# Side-chain swaps in a minibinder designed against Alba

The target was the archaeal DNA/RNA-binding protein Alba.

Target sequence: MPNNPDNAILIGSKPLMSYVLAVVTQLGNGKKEILIKARGNAISKAVDVAELLKNKFAPGTTIADIKTATEQMKSHDGRDVGVSTIAILIKKPA

Starting binder sequence: MSIEDLTPEERKEFEELVERFPELYEEVREKAKKSGMSEEEFEHTAFAMVDFMKEKGMSKEEKEEELEISLEPFKEQLEKLQ

Modelled complex:
């Protein structure tokens, strides 16, 4: 099956725990795969979310894949800047 | 360490923290039940929060703030699942 989950969560400025609980909610609602996405300085928080799920909030889930990329975005000045991105795939146990 | 390893002292601390936000906590609990989360899953999540706050070495005030800041967005997310 292609790995294109409907349950992508984009990490932004909310507290770390709010994203952890969002993923927990999706898993409790029956989702078996969750994609955690982040850009730039939110990448650290995305890794924290994945680790907290694996180690505390949803034991037995796995980090099945991690992909990184560069995206071009407009700065406040209108100039193009490259921003690092991450996508972390979380899977429920079989 | 699993969530089941919480000491009686840690469990009492969680109960005291929840008493600071009893209406919000109960509202979140009811919405989680409606969204399909089992009581066991909700309880596990609650105790995982206690363990996280202990690991971070938060003061009592920091724990209360963290709980409040976490529960409001959690409630909003649960509402969206209908």
């Amino acid at each position: 099956m292609p790995n294109n989950p409907d349950n992508a969560i984009l990490i932004g400025s909310k507290p770390l725990m709010s994203y952890v609980l969002a993923v927990v909610t999706q898993l409790g609602n029956g989702k078996k795969e969750i994609l955690i996405k982040a850009r730039g300085n939110a990448i650290s928080k995305a890794v924290d979310v994945a680790e907290l799920l694996k180690n505390k909030f949803a034991p037995g889930t796995t980090i099945a894949d991690i992909k990184t990329a560069t995206e071009q975005m407009k700065s406040h000045d209108g100039r193009d800047v490259g921003v690092s991105t991450i996508a972390i795939l979380i899977k429920k146990p079989a | 360490m699993s969530i089941e390893d919480l000491t009686p002292e840690e469990r009492k601390e969680f109960e005291e923290l929840v008493e600071r936000f009893p209406e919000l906590y109960e509202e979140v609990r009811e919405k989680a039940k409606k969204s399909g989360m089992s009581e066991e899953e909700f309880e596990h999540t609650a105790f995982a929060m206690v363990d996280f706050m202990k690991e971070k070495g938060m003061s009592k005030e920091e724990k209360e703030e963290e709980l409040e800041i976490s529960l409001e967005p959690f409630k909003e997310q649960l509402e969206k699942l209908q």

All structures and outcomes reported here were computed, not measured, and remain plausible but untested predictions.

## 1. E41K+Q77W

The calculation did not distinguish E41K+Q77W from the parent sequence, initially the starting binder. In helix 4, Gln77 had hydrogen-bonded to the backbone of target Ser18 and Ala22, whereas Trp77 lay against target Ala22, Thr25 and Gln26. The new ring contacts may have offset the loss of those bonds and of the target contacts made by binder Leu78 and Leu81. Position 41, in helix 3, stayed peripheral as lysine. Neither swap was kept.

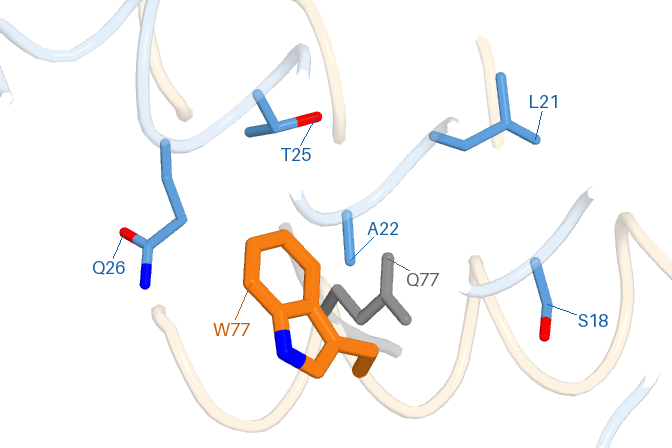
Q77W near target Ser18, Leu21, Ala22, Thr25 and Gln26, with the old side chain gray, the new one orange and target residues blue. Dashes in these pictures mark polar contacts in a single prediction; the text follows the consensus of the predictions, so the two can differ.

## 2. D51E+L81K

D51E+L81K was strongly disfavored by the calculation and was dropped. Asp51, in helix 3, had formed a salt bridge with target Lys56, and Leu81, in the terminal loop, had rested on target Thr25 and Asn29. The mutant could not be placed reliably on the target, so the effects of lengthening the acid and replacing the leucine with a charge were inseparable.

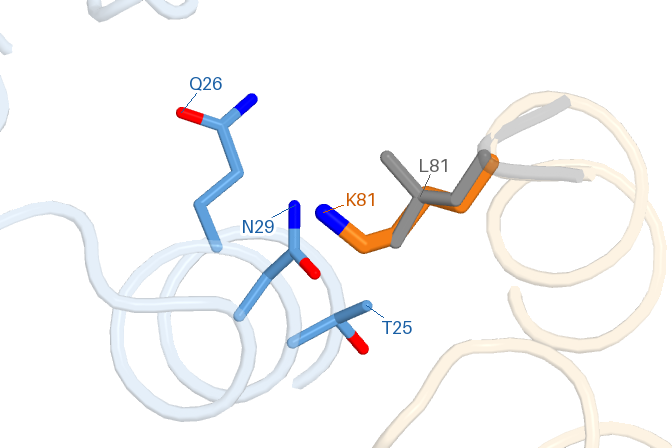
L81K beside target Thr25, Gln26 and Asn29.

## 3. S70D

The calculation strongly disfavored S70D, and the parent sequence stood. Ser70, in helix 4, had touched target Met17. A carboxylate can be costly beside a nonpolar side chain, but the mutant gave no dependable binding geometry from which to establish a cause.

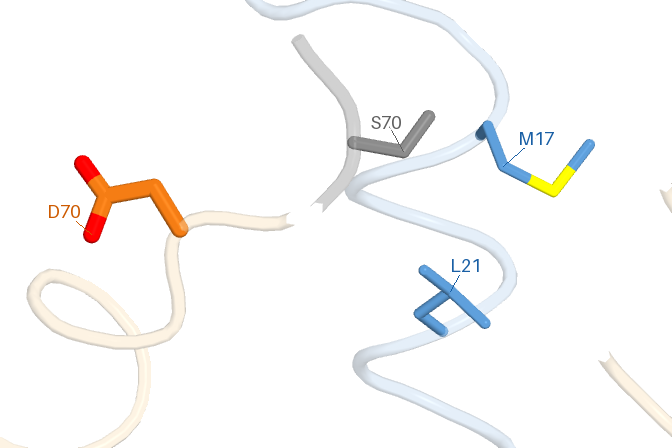
S70D, laid onto the earlier design's pose, with target Met17 and Leu21.

## 4. K12E

K12E was neither favored nor disfavored and was not retained. Neither lysine nor glutamate at this helix 1 position made lasting contact with the target, which probably explained why the charge reversal mattered so little.

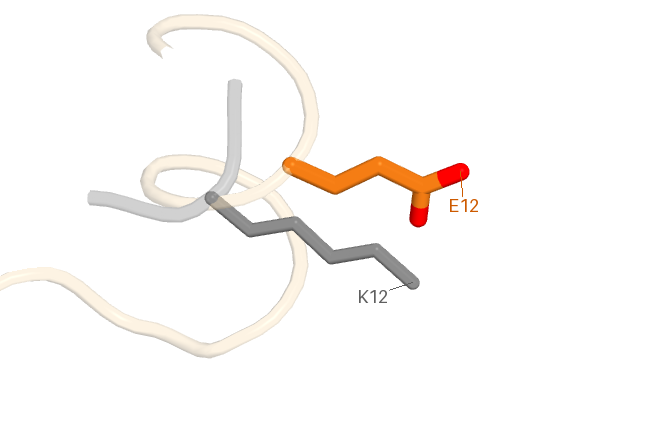
K12E, with no target residue close enough to be drawn.

## 5. E41M+F52Y

E41M+F52Y was favored by the calculation and became the parent sequence. Glu41 had only grazed target Gly28, whereas Met41 settled against target Val24, Leu27 and Gly28, a patch suited to a flexible nonpolar chain. Further along helix 3, Tyr52 kept the phenylalanine's contacts with target Met17 and Leu52 and also reached Phe57. Both swaps extended the hydrophobic interface, and this mutant alone could not apportion the credit.

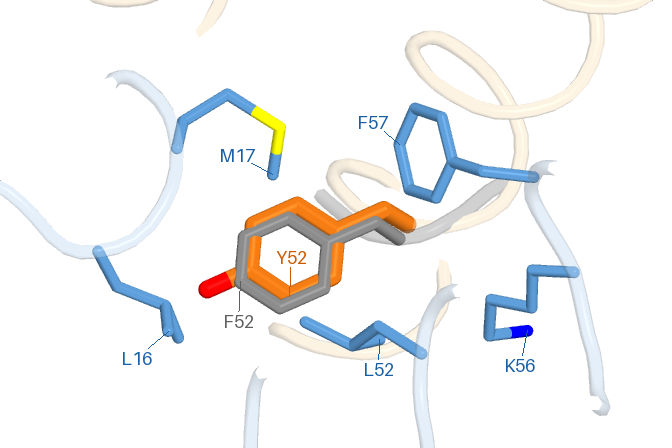
F52Y among target Leu16, Met17, Leu52, Lys56 and Phe57.

## 6. E66V

With E66V, the calculation showed no preference, and the swap was set aside. Glu66, in helix 4, had merely brushed target Met17, and the shorter valine found no stable partner. Binder Thr45 lost its contact with target Val24 at no evident cost.

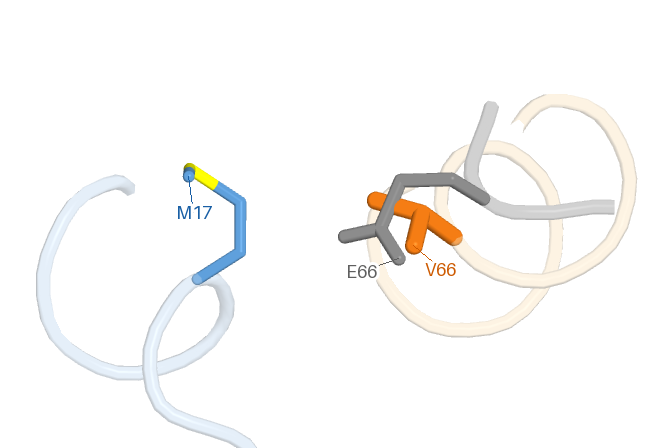
E66V near target Met17.

## 7. E66R

E66R came out level with the parent sequence and was not adopted. Arginine, like valine, did not engage the target, suggesting that this position contributed little. Nearby contacts were reshuffled: binder Tyr52 traded target Phe57 for Lys56, binder Gln77 reached target Thr25, and binder Met49 left target Met17.

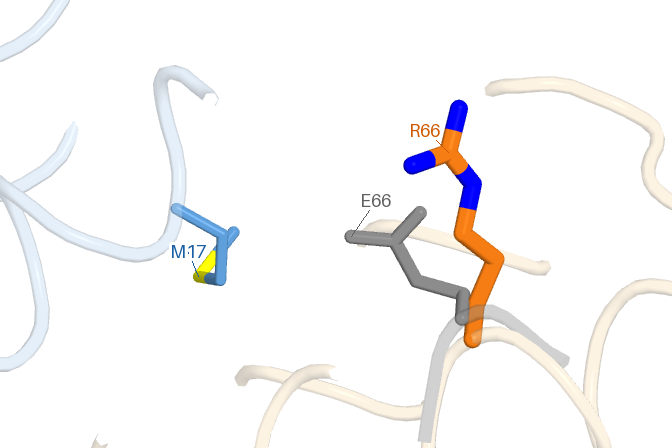
The E66R swap, shown with target Met17.

## 8. Y52M

The calculation treated Y52M as equivalent to the parent sequence, so tyrosine stayed. Methionine preserved the contacts with target Met17, Leu52 and Phe57 and added Lys56, while binder Met49 lost target Met17. The site appeared to accept nonpolar bulk without requiring a ring or a hydroxyl group.

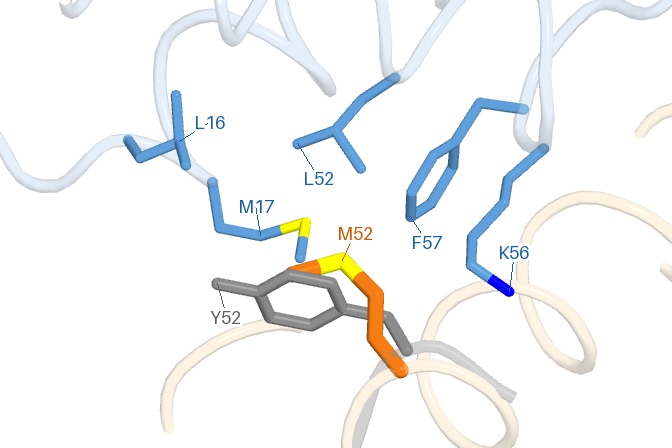
Y52M surrounded by target Leu16, Met17, Leu52, Lys56 and Phe57.

## 9. E55G

E55G was disfavored by the calculation and was discarded. Glu55, in helix 3, had joined binder Asp51 in pairing with target Lys56. Glycine removed that salt bridge and, as a poor helix former, may also have loosened the helix. A backbone hydrogen bond that the parent sequence made between binder Met37 and target Gly28 disappeared as well.

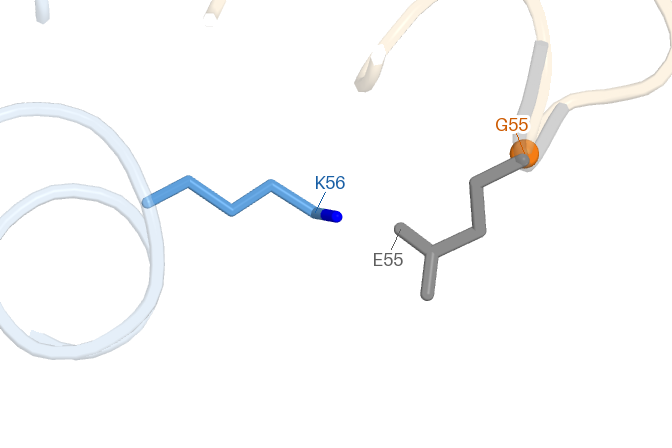
E55G opposite target Lys56.

## 10. K80N

K80N left the calculated outcome essentially unchanged and was not carried forward. Neither side chain, near the end of helix 4, touched the target consistently. The contact between binder Thr45 and target Val24 again lapsed without apparent penalty.

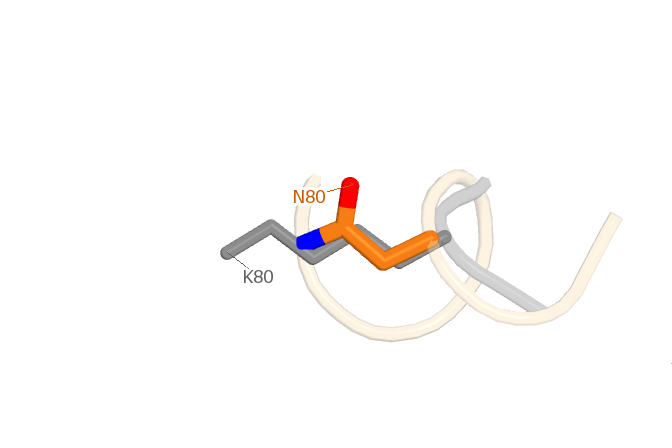
K80N, with no target residue near enough to appear.

## 11. A48T

The calculation disfavored A48T, and alanine was retained. Both residues, in helix 3, sat against target Lys56 and Phe57. With threonine, however, binder His44 lost its contact with target Phe57, and binder Met37 lost both its packing and its backbone bond with target Gly28. The larger, branched side chain may have disturbed a close fit between the helix and the target.

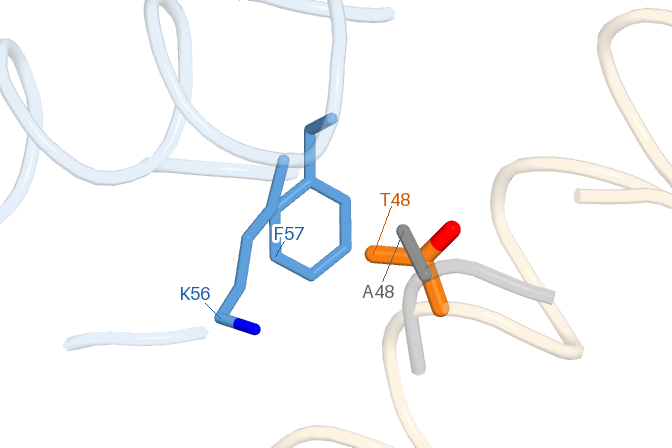
A48T against target Lys56 and Phe57.

## 12. L78F

L78F was heavily disfavored and was abandoned. Phenylalanine, in helix 4, still touched target Thr25, and binder Phe74 now did too. However, binder Ala48, Gln77 and Leu81 lost their packing with target Lys56, Ala22 and Asn29, respectively. These scattered losses suggested that the rigid ring shifted the binder where leucine had fitted.

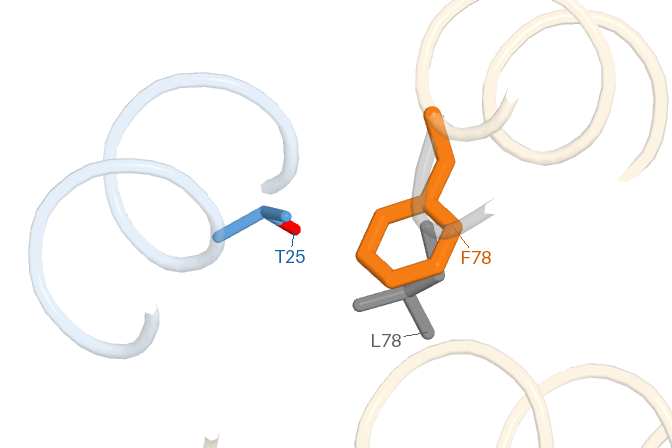
L78F next to target Thr25.

## 13. L81K

On its own, L81K was disfavored by the calculation, so the parent sequence stood. Leucine had covered target Thr25 and Asn29, whereas lysine held neither, probably because its charged tip was better accommodated in water. Binder Met37 also moved from target Gly28 toward Thr25 and lost its backbone bond. The lysine may therefore have contributed to the outcome of mutant 2, although that mutant had a different parent sequence.

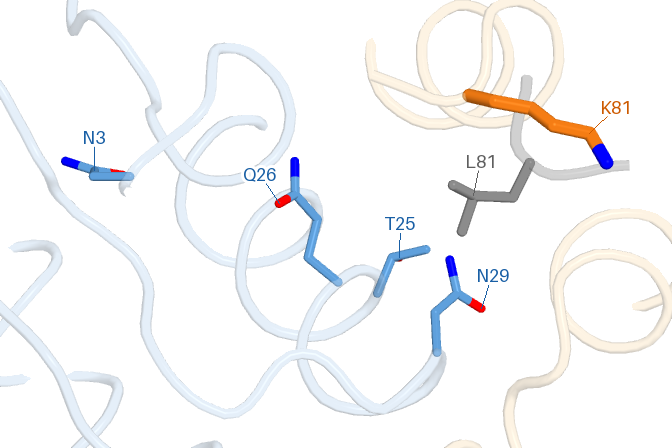
L81K with target Asn3, Thr25, Gln26 and Asn29.

## 14. M41Q+K80N

The calculation disfavored M41Q+K80N, and neither swap was kept. Glutamine, similar to methionine in length but polar, gave up target Val24 and Leu27 and only skimmed Gly28. Binder Met37 also lost target Gly28, and binder Leu81 lost target Asn29. Because K80N alone had been neutral and Asn80 again stayed off the target, the loss of nonpolar packing at position 41 was the likely cause.

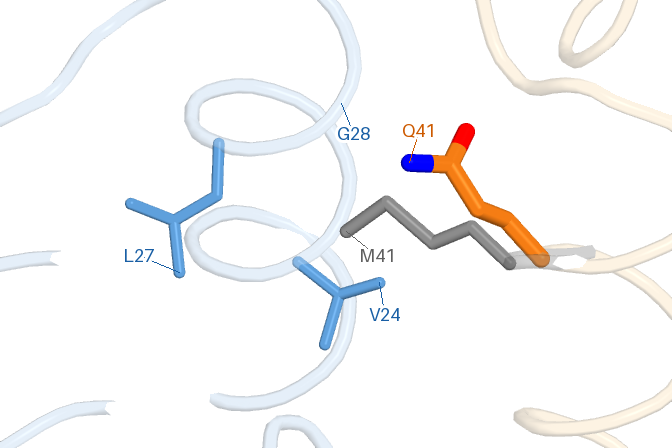
M41Q facing target Val24, Leu27 and Gly28.

## 15. M1P

M1P was neutral in the calculation and was not taken up. The binder's terminal methionine had made only glancing contact with target Asn55, and proline made none that persisted. The backbone bond between binder Met37 and target Gly28 vanished here too, so its loss alone did not account for the disfavored mutants.

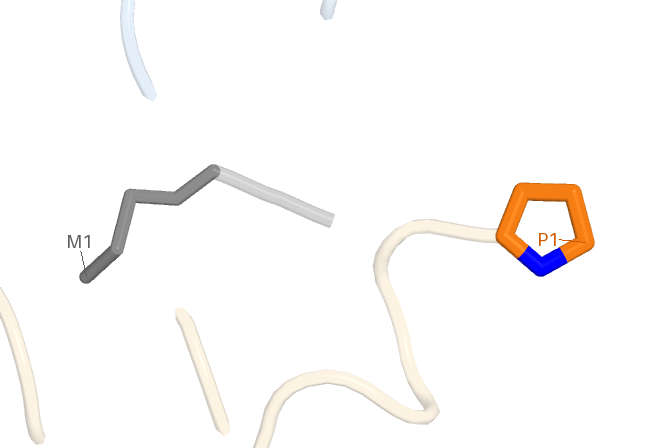
M1P, with the old binder laid onto the new pose and no target residue close enough to be drawn.

## 16. S70D

In the background containing Met41 and Tyr52, S70D was favored by the calculation and entered the parent sequence. Ser70 had lain at the fringe of target Met17 and Leu21, while Asp70 made firmer contact with Met17. Meanwhile, binder Met49 lost target Met17, and binder Tyr52 lost target Phe57. These contacts did not explain the reversal from mutant 3. The intervening swaps may have anchored the binder enough to accommodate the aspartate.

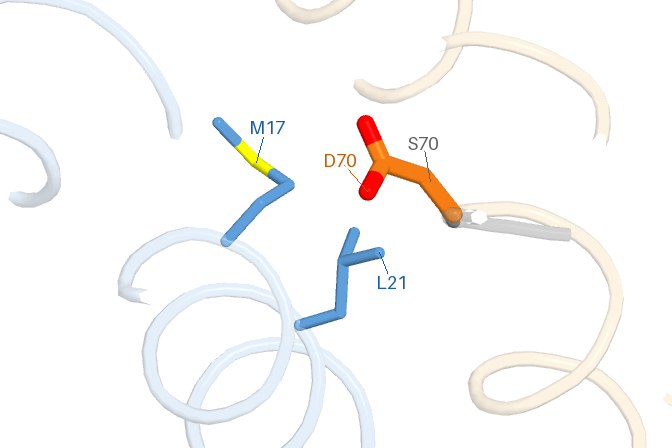
S70D alongside target Met17 and Leu21.

## 17. E66K+Q77T

E66K+Q77T was strongly disfavored by the calculation and was rejected. Threonine touched target Ala22 and Thr25 but lost the glutamine's hydrogen bonds to the target backbone. Lys66 did not engage the target, and binder Lys80 came near the like-charged target Lys14. Earlier tolerance at position 66 pointed to Q77T, although that swap was not isolated. Trp77 had shed the same bonds in a neutral mutant, so threonine may have been too small to compensate through packing.

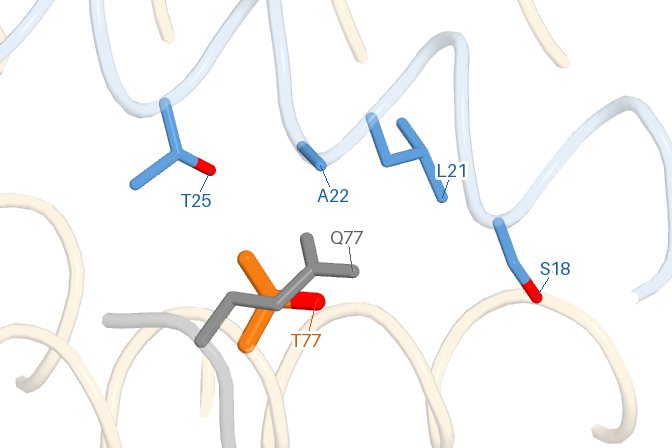
Q77T near target Ser18, Leu21, Ala22 and Thr25.

## 18. M37F+Y52F

The calculation sharply disfavored M37F+Y52F, leaving the parent sequence in place. Met37, in a binder loop, had nestled against target Val24 and Gly28 and bonded to the Gly28 backbone, while Tyr52 had covered target Met17 and Leu52. No trustworthy complex emerged for the mutant. Because the starting binder had accommodated Phe52, a poor fit of the ring at position 37 was the likelier, though unproven, explanation.

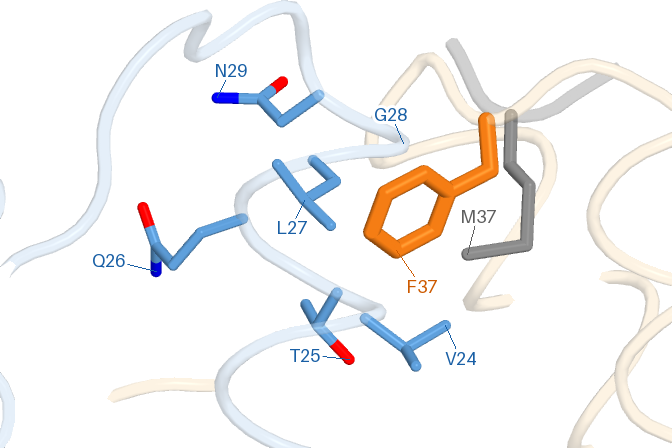
M37F, laid onto the earlier design's pose, with target Val24 through Asn29.

## 19. P73L

P73L was favored by the calculation and was kept. Pro73, in helix 4, had scarcely reached target Ser18, whereas leucine lay against both Met17 and Ser18. Binder Gln77 exchanged its bonds to the target backbone for a hydrogen bond to target Ser18 and gained contact with Leu21. Added nonpolar contact, and perhaps a more regular helix without proline, apparently outweighed the approach of binder Lys80 to target Lys14.

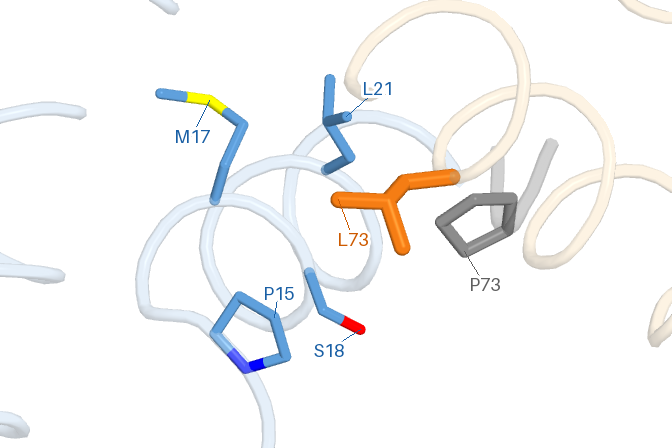
P73L beside target Pro15, Met17, Ser18 and Leu21.

## The final design and the target's preferences

The best design carried E41M+F52Y+S70D+P73L. The calculation strongly favored it over the starting binder and modelled its interface with confidence.

Final binder sequence: MSIEDLTPEERKEFEELVERFPELYEEVREKAKKSGMSEEMFEHTAFAMVDYMKEKGMSKEEKEEELEIDLELFKEQLEKLQ

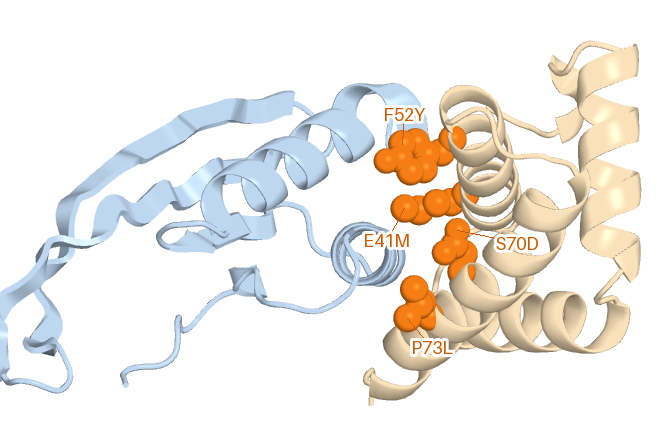
The final complex, with the target pale blue, the binder pale orange and side chains that differ from the start shown as orange spheres.

The predictions favored nonpolar coverage of the target's helical face. Binder Met37, Met41 and Thr45 gathered around target Val24, with position 41 better served by methionine than by a polar chain. Binder Met49 and Phe74 covered target Leu21, and a bulky residue at position 52, tyrosine or methionine, covered target Met17 and Leu52. Leucine suited binder position 73, against target Met17 and Ser18, and positions 78 and 81, against target Thr25. Binder position 48, facing target Phe57, appeared to need a small side chain.

Polar contacts framed this surface. Binder Asp51 and Glu55 paired with target Lys56, whose backbone was hydrogen-bonded to binder His44, and binder Gln77 bonded to target Ser18. Aspartate at binder position 70 was favored only once Met41 and Tyr52 were present, while positions 1, 12, 66 and 80 tolerated the swaps tested singly.

The predictions argued against added bulk at binder positions 48 and 78, glycine in place of Glu55, glutamine at 41 and lysine at 81. Less certainly, because they were tested only in pairs, phenylalanine at 37 and threonine at 77 also appeared to be choices to avoid.